The target is a DUF4760 domain-containing protein from an unclassified Pseudodesulfovibrio, and the sequence shown may be only one domain of it. The binder is a minibinder of 69 residues folded as three helices. Everything said here about structure or binding comes from computation; nothing has been measured at the bench, so whether any of these designs really binds is unknown.

Target sequence: MDFDLTQVSLTSIITVVGSTGVLSALCTHLFGMFRDWLEDRTKRARRASYAALRLAVQLETYAIECARRIEEVKTSLASNGYYGKLHGRLPKIPPYPDEIDWKSLEPSLVDEVLSFPNQLLVSNDITTFVAEDHFPDDTELATAECLLHCGYRGVQAWKIATELRKRYGLKSRNVLSDSWNMLQCLEVEEAKYHDQQRIWREWKDKNFAAPDK
Starting binder sequence: KKKKLKKELKILKRFAAYAIADALNGGSDEFKDYFKALIKSIKKLKKDDKELSDKLIKKIKKFFKKYKK

Structure prediction before any mutation:
């Protein structure tokens, strides 16, 4: 029951020194883990922002190409074919870059971006169907259909690009900046597209009132 | 008379394309009813020009087969 005061004191000193060493090692390890976590988070955010920027620029370029096509067709119609060109199809979108880090992006945005080329195919199939030469003036109808879809898909591409920029902290494109007149051009044709969709829905409601029951 | 018929057939042609687009986006159950109503509307126009009506019906059926799956 009698402990050597020297041994108890020495044991206490060894315990305190050992505990100080363990606490120092734990603190160093925790700071290292926290620093590594911050660096990894920063790297992931940069990868996401870079991927989002590249996709946004490609979609913005596509919207501008849609606006240019609308202007070419309008110029051709206004000049009776002397200037501009008639188009029966939407602009092609280039394949997305192979090195895009899709996993770094929000799944809902990835869905919108990856679905967009397929939606362009549907728009082109509609335009092609309308253009088939069963009717002598189908070229005029195909041209009008192409304008509506250029407006609709151009605005869609611009909106997806804007959301990419917003979600990943990228600078927003000012709608009233270098592309203001082109965006207004798209929106005029988009409004006509929505009017055609409204006419279609009204016809459906008028002719299908009974079938839902 | 022929001018009015061509206008109506153009409208129905456009509606056939949008019916297929709606079916691809919203589900296939409504598509059957849209297809029947479009064919019925075109058959009403057969009285005025059978050749144009038959060509349009054939074209809509071909377009429908492309997107049936």
């Amino acid at each position: 029951m009698d402990f050597d005061l020297t041994q108890v004191s020495l044991t206490s000193i060894i315990t305190v020194v050992g505990s100080t060493g363990v606490l120092s090692a734990l603190c160093t390890h925790l700071f290292g883990m926290f620093r590594d976590w911050l660096e990894d988070r920063t790297k992931r955010a940069r990868r996401a922002s870079y991927a989002a920027l590249r996709l946004a620029v490609q979609l913005e370029t596509y919207a501008i190409e849609c606006a240019r096509r609308i202007e070419e067709v309008k110029t051709s119609l206004a000049s009776n074919g002397y200037y501009g060109k008639l188009h029966g199809r939407l602009p092609k979108i280039p394949p997305y870059p192979d090195e895009i880090d899709w996993k770094s992006l929000e799944p809902s945005l990835v869905d919108e971006v990856l679905s967009f080329p397929n939606q362009l195919l549907v728009s082109n199939d509609i335009t092609t169907f309308v253009a088939e030469d069963h009717f002598p003036d189908d070229t005029e109808l195909a041209t009008a259909e192409c304008l509506l879809h250029c407006g609709y898909r151009g605005v869609q591409a611009w909106k997806i690009a804007t959301e990419l920029r917003k979600r990943y902290g990228l600078k927003s494109r000012n709608v009233l900046s270098d592309s203001w007149n082109m965006l207004q051009c798209l929106e005029v044709e988009e409004a006509k597209y929505h009017d055609q969709q409204r006419i279609w829905r009204e016809w459906k409601d008028k002719n299908f009132a009974a079938p839902d029951k | 008379k022929k001018k009015k018929l061509k206008k109506e057939l153009k409208i129905l042609k456009r509606f056939a394309a949008y019916a297929i687009a709606d079916a691809l986006n919203g589900g296939s159950d409504e598509f059957k009813d849209y297809f029947k109503a479009l064919i019925k509307s075109i058959k009403k126009l057969k009285k005025d020009d059978k050749e144009l009506s038959d060509k349009l019906i054939k074209k809509i059926k071909k377009f429908f087969k492309k997107y049936k799956k």

The site on the target is mostly helical, with two loop stretches beside it. It has a greasy, aromatic character: Phe129, Leu141, Ile199, Trp200 and Trp203 lie in helices, while Phe135 and Phe208 sit in loops. Charged residues are scattered around them. Asp125, Glu132, Asp133 and Glu145 are acidic, and Lys204 is basic.

In the starting model, the binder's helix 1 does most of the work. Its Phe15 sits against target Ile199, Trp200 and Trp203, and its Arg14 pairs with Glu145. Helix 2 brings Tyr34 to Trp200, Lys204 and Phe208, and helix 3 reaches Phe129 and the acidic residues near it. Each mutant below is built on the best design so far, so it is worth guessing the effect of each edit before reading on.

### D22E

The first mutant makes one edit in helix 1 of the binder, D22E, and it comes out ahead in the prediction. It becomes the best design so far. Asp22 hydrogen-bonds to target Trp200, packs against it and forms a salt bridge with Lys204. Glu22 keeps the hydrogen bond and the salt bridge, though the packing on Trp200 is no longer seen. Elsewhere, binder Arg14 gains contact with Leu141. The edit keeps the negative charge and lengthens the side chain, which may suit a position facing a lysine, but the contacts alone do not show why it gains.

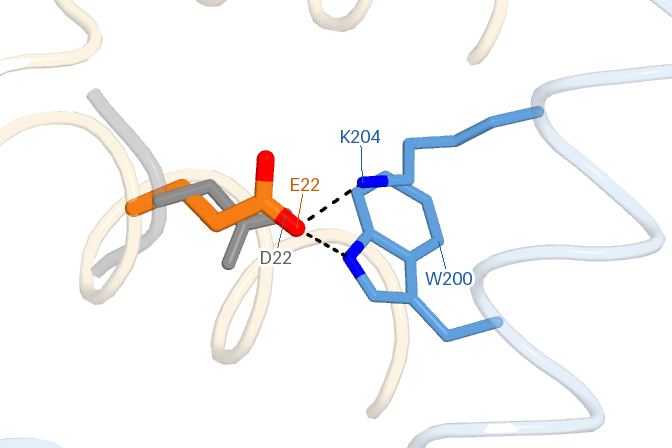
D22E in close-up, with the old side chain in gray, the new one in orange, and target residues Trp200 and Lys204 in blue. Dashes in these pictures mark polar contacts in a single prediction; a bond that most other predictions lack is treated as absent in the text.

### R14K

This mutant swaps one basic residue for another in the middle of helix 1: R14K. It is predicted to weaken binding, so the D22E design stays in place. Arg14 packs on target Leu141 and Gln196 and pairs with Glu145. Lys14 keeps the salt bridge and the contact with Leu141, and it hydrogen-bonds to Gln196 instead of packing on it. Positive charge is therefore not the whole story here. Arginine's larger, flatter end group probably covers this patch better than lysine's slim one.

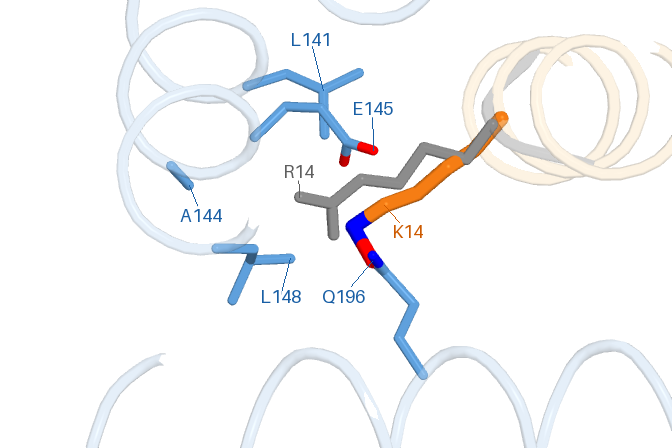
R14K beside target residues Leu141, Ala144, Glu145, Leu148 and Gln196.

### F15N and K55V

Two edits arrive together, F15N in helix 1 and K55V in helix 3. The mutant comes out behind in the prediction and is set aside. Phe15 lies against Ile199, Trp200 and Trp203 of the target, while Lys55 only grazes Asp133 and His134. With both edits, the model does not settle on a reliable placement, so no new contacts can be read. Losing a large aromatic side chain from a greasy patch is a likely cause, but K55V was changed too and its share is unknown.

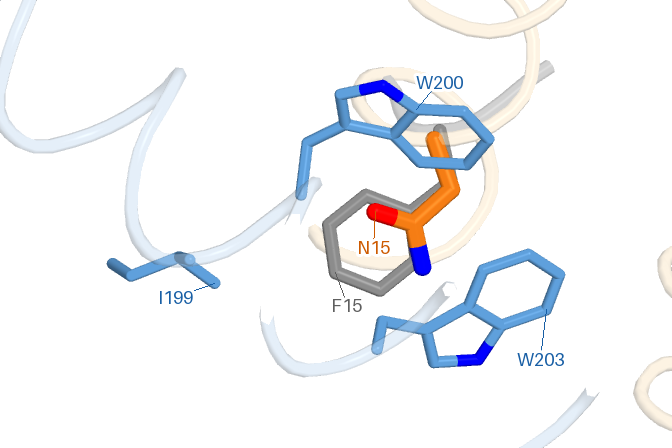
F15N beside target residues Ile199, Trp200 and Trp203.

### A19V and D33A

The next mutant combines A19V in helix 1 with D33A in helix 2. It is predicted to weaken binding, and the best design so far is unchanged. Ala19 packs on target Trp200, and Asp33 packs on Phe208. Again the predicted complex is too uncertain to show what replaces those contacts. Valine is bulkier than alanine and may crowd the spot beside Trp200, though the pair of edits cannot be separated.

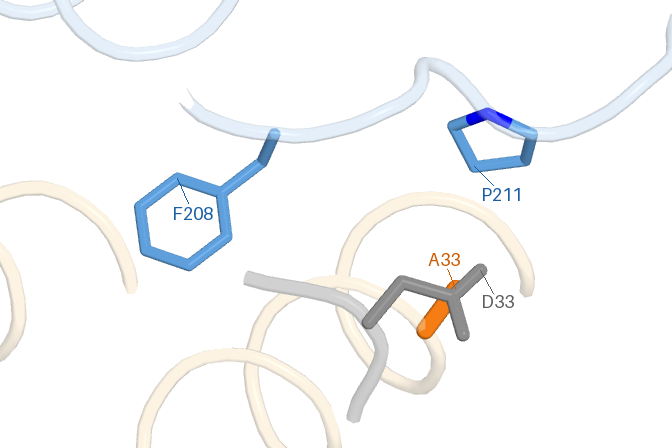
D33A beside target residues Phe208 and Pro211.

### L24K

Here a greasy residue near the end of helix 1 becomes a charged one: L24K. The mutant comes out ahead in the prediction, and the edit is carried forward. Leu24 packs on target Val122. Lys24 gives up that contact and forms a salt bridge with Asp125, while binder Lys59 gains contact with His134. The simplest inference is that a positive charge is worth more than a modest greasy contact beside this aspartate.

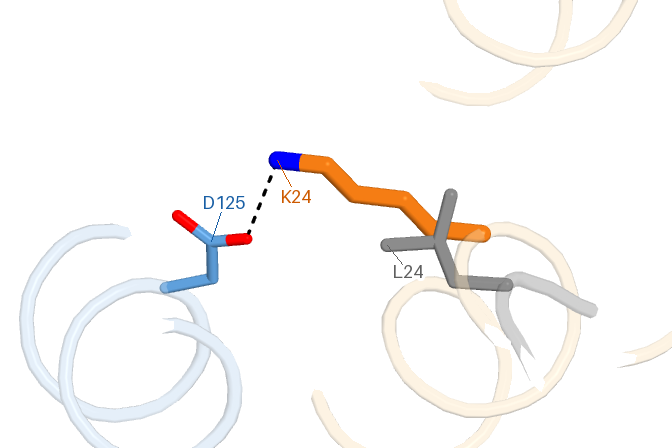
L24K beside target residue Asp125.

### I20F and E30M

Both edits in this mutant enlarge or add greasy surface: I20F in helix 1 and E30M in helix 2. Together they are predicted to strengthen binding, and both are kept. Ile20 already packs on target Phe129, and Phe20 does the same with an aromatic ring. Glu30 has no steady partner on the target, whereas Met30 packs on Phe208. Changes also appear elsewhere: binder Lys10 pairs with Glu140, Lys13 reaches Leu141, and Asn25 hydrogen-bonds to Asp125, while Leu12 loses Trp203. Added greasy contact with two target phenylalanines plausibly helps, but the gain belongs to the pair.

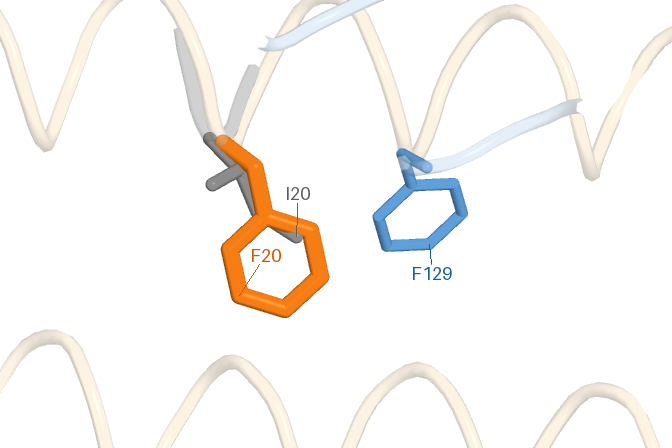
I20F beside target residue Phe129.

### F15N and E22F

F15N returns, this time with E22F, also in helix 1. The mutant comes out behind in the prediction, and neither edit is kept. Asn15 still touches target Trp203 but loses Ile199 and Trp200. Phe22 packs on Val122 and Trp200, yet the hydrogen bond to Trp200 and the salt bridge with Lys204 made by Glu22 are gone. Met30 also lets go of Phe208. The likely cost is a polar side chain on a greasy patch combined with a lost charge pair, in proportions that cannot be told apart.

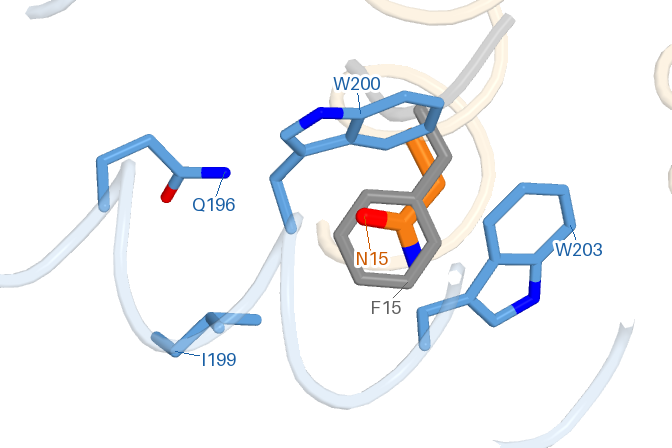
F15N beside target residues Gln196, Ile199, Trp200 and Trp203.

### R14L and L52M

This mutant tests a greasy residue at position 14 with R14L, alongside L52M in helix 3. It comes out about level with the best design so far, which therefore stays. Leu14 packs on target Leu141 and Glu145 but cannot form Arg14's salt bridge with Glu145, and it no longer touches Gln196. Met52 only skims Phe135, where Leu52 packs. Greasy contact may make up for the missing charge at position 14, although L52M could be hiding a gain or a loss.

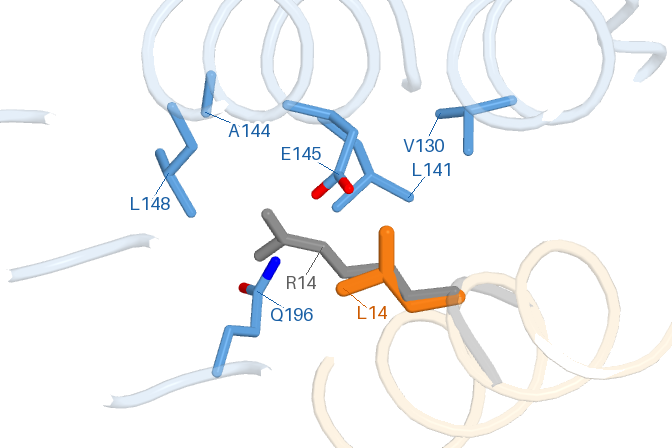
R14L beside target residues Val130, Leu141, Ala144, Glu145, Leu148 and Gln196.

### K13P, L38F and K59R

Three edits come at once, one in each helix: K13P, L38F and K59R. The mutant is predicted to weaken binding by a large margin, and all three are dropped. Lys13 hydrogen-bonds to the backbone of target Val130 and pairs with Asp138; Pro13 keeps only its packing on Phe135 and Leu141. Phe38 still packs on Trp203, as Leu38 does. Arg59 packs on His134 but loses Phe129, Glu132 and a hydrogen bond to the backbone of Phe129. Proline tends to disrupt helices, so K13P is a strong suspect, though not an isolated one.

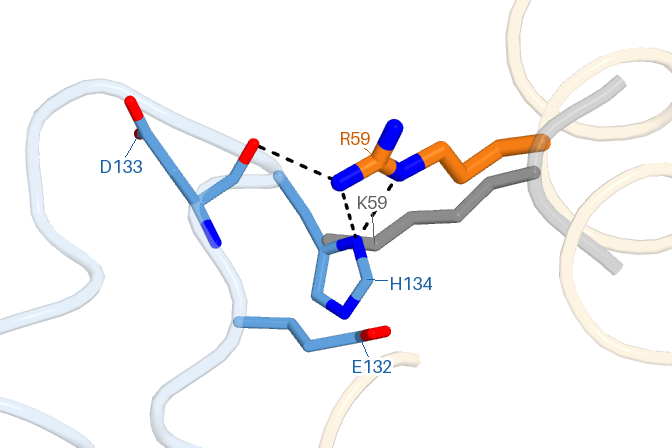
K59R beside target residues Glu132, Asp133 and His134.

### K10E, K13I and S41E

Position 13 changes again, now with K13I, joined by K10E in the same helix and S41E in helix 2. The mutant comes out ahead in the prediction, and all three edits are carried forward. Ile13 keeps the packing on target Phe135 and Leu141 while losing the polar contacts of Lys13. Glu10 still packs on Leu141 but sits near Glu140, a like charge that Lys10 had paired with. Glu41 gains both a hydrogen bond to Trp203 and packing on it, where Ser41 has no steady contact. The new contacts at Trp203 may outweigh the awkward charge at position 10, but the edits are not tested apart.

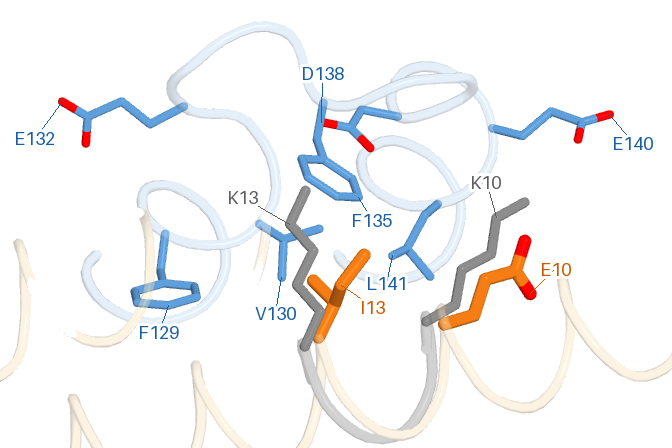
K10E and K13I beside target residues including Phe129, Val130, Phe135, Asp138, Glu140 and Leu141.

### F31L and K47P

Neither edit in this mutant touches the target: F31L lies in helix 2 and K47P in the loop before helix 3. Even so, it is predicted to strengthen binding and becomes the best design so far. Positions 31 and 47 have no steady target contact before or after. Binder Lys66 gains a salt bridge with Glu132, and Glu10 is no longer listed close to Glu140. These shifts accompany the gain without explaining it.

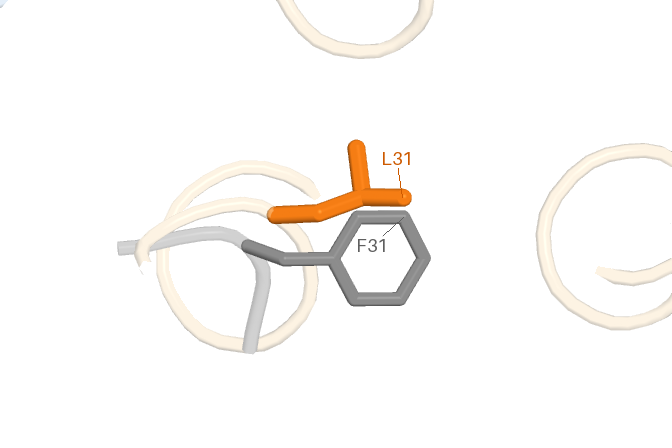
F31L, which has no target residue close enough to be drawn.

### K6R, A16N and E41D

This mutant joins K6R and A16N in helix 1 with E41D in helix 2. It comes out far behind in the prediction and is rejected. Arg6 actually gains contacts, packing on target Phe135 and pairing with Asp137 and Asp138. Asn16, however, loses the packing on Phe129 made by Ala16, and Asp41 keeps its hydrogen bond to Trp203 but not its packing. Lys59 loses Phe129 as well. A polar residue facing Phe129 is a plausible culprit, and new salt bridges at the edge evidently do not rescue the whole.

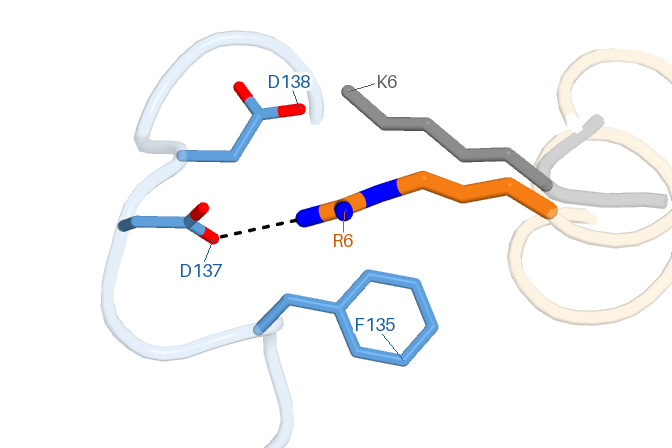
K6R beside target residues Phe135, Asp137 and Asp138.

### A21G, K43E and K62R

The three edits here are A21G in helix 1, K43E in helix 2 and K62R in helix 3. The prediction puts the mutant level with the best design so far, so nothing is carried forward. Gly21 barely reaches target Val122 and Ile126, where Ala21 packs on Ile126. Position 43 has no steady contact in either form. Arg62 pairs with Glu132 and Asp133 just as Lys62 does, which fits the equal charge of the two residues.

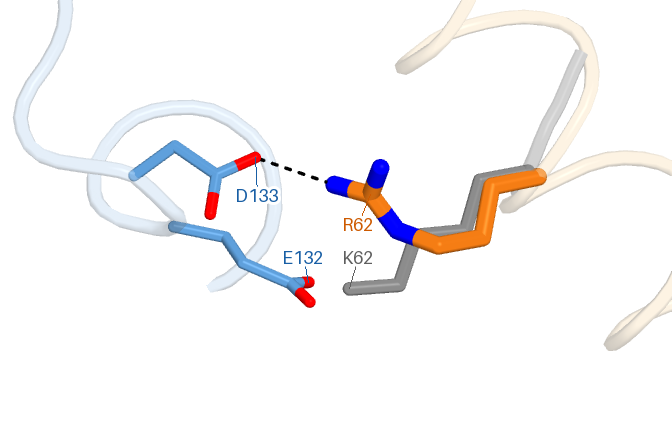
K62R beside target residues Glu132 and Asp133.

### A37G

A single edit in helix 2, A37G, removes one small side chain. It is predicted to weaken binding, and Ala37 stays. Ala37 packs on target Trp203 and Phe208; Gly37 only brushes them. Glu41 also loses its hydrogen bond to Trp203, and helix 3 loses some polar contacts. Even a methyl group seems to matter between two aromatic residues.

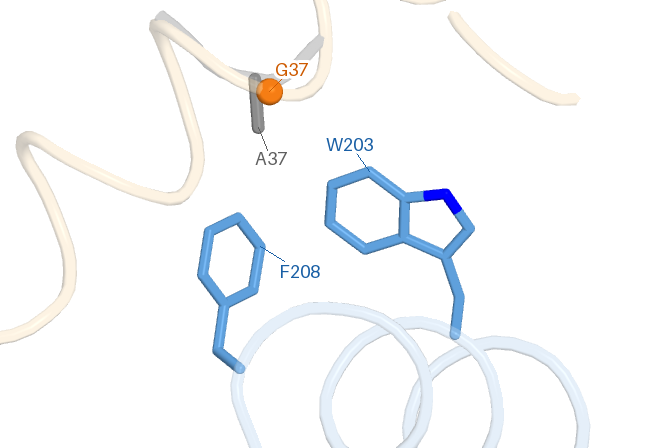
A37G beside target residues Trp203 and Phe208.

### Y34D

The last mutant makes one edit in helix 2, Y34D, and it is predicted to weaken binding by a large margin. Tyr34 packs on target Trp200, Lys204 and Phe208, whereas Asp34 keeps only Phe208. Although aspartate could in principle pair with a lysine, no salt bridge with Lys204 appears. The loss of a broad aromatic side chain is the likeliest reason.

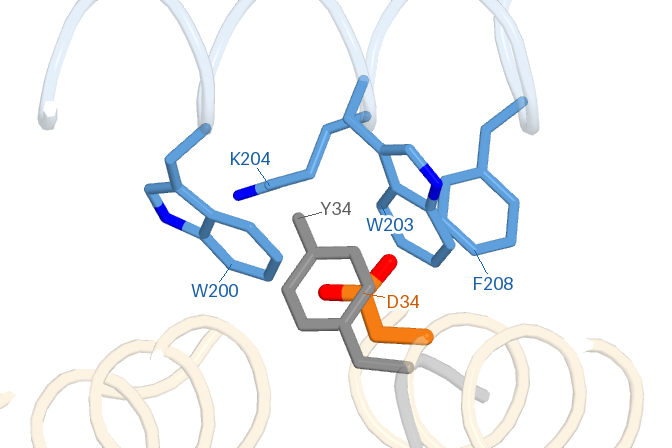
Y34D beside target residues Trp200, Trp203, Lys204 and Phe208.

### The final design

The best design overall is the F31L and K47P mutant, which also carries D22E, L24K, I20F, E30M, K10E, K13I and S41E. It is predicted to bind far better than the starting design, and its modelled interface is a confident one.

Final binder sequence: KKKKLKKELEILIRFAAYAFAEAKNGGSDMLKDYFKALIKEIKKLKPDDKELSDKLIKKIKKFFKKYKK

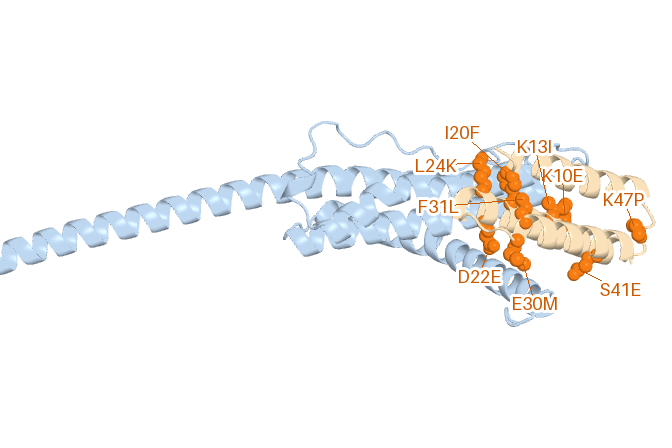
The whole final complex, with the target in pale blue, the binder in pale orange, and the side chains that differ from the start as orange spheres.

### What this target wants from a binder

The predictions favor a binder whose first two helices cover the target's aromatic patch. Tyr34 and Ala37 have the clearest support, since each was changed alone and each change cost predicted binding: position 34 wants a broad aromatic, and position 37 a small side chain that still offers a methyl group. Phe15 probably belongs with them, because both mutants carrying F15N fall behind, though never with that edit alone. Phe20 and Met30 are favored as a pair against Phe129 and Phe208.

Charge helps where it meets its opposite. Glu22 facing Lys204 and Lys24 facing Asp125 each gain on their own. At position 14, arginine is favored over lysine, while leucine looks about equal in company with another edit. At position 13, isoleucine appears in a gain and proline in a large loss, both among other edits.

What the predictions advise against is trimming or adding polarity where the binder meets Trp200, Trp203, Phe129 and Phe208, and trusting new salt bridges at the edge to make up for it. Finally, the gain from F31L and K47P is a reminder that residues away from the interface can matter for reasons the contacts do not reveal.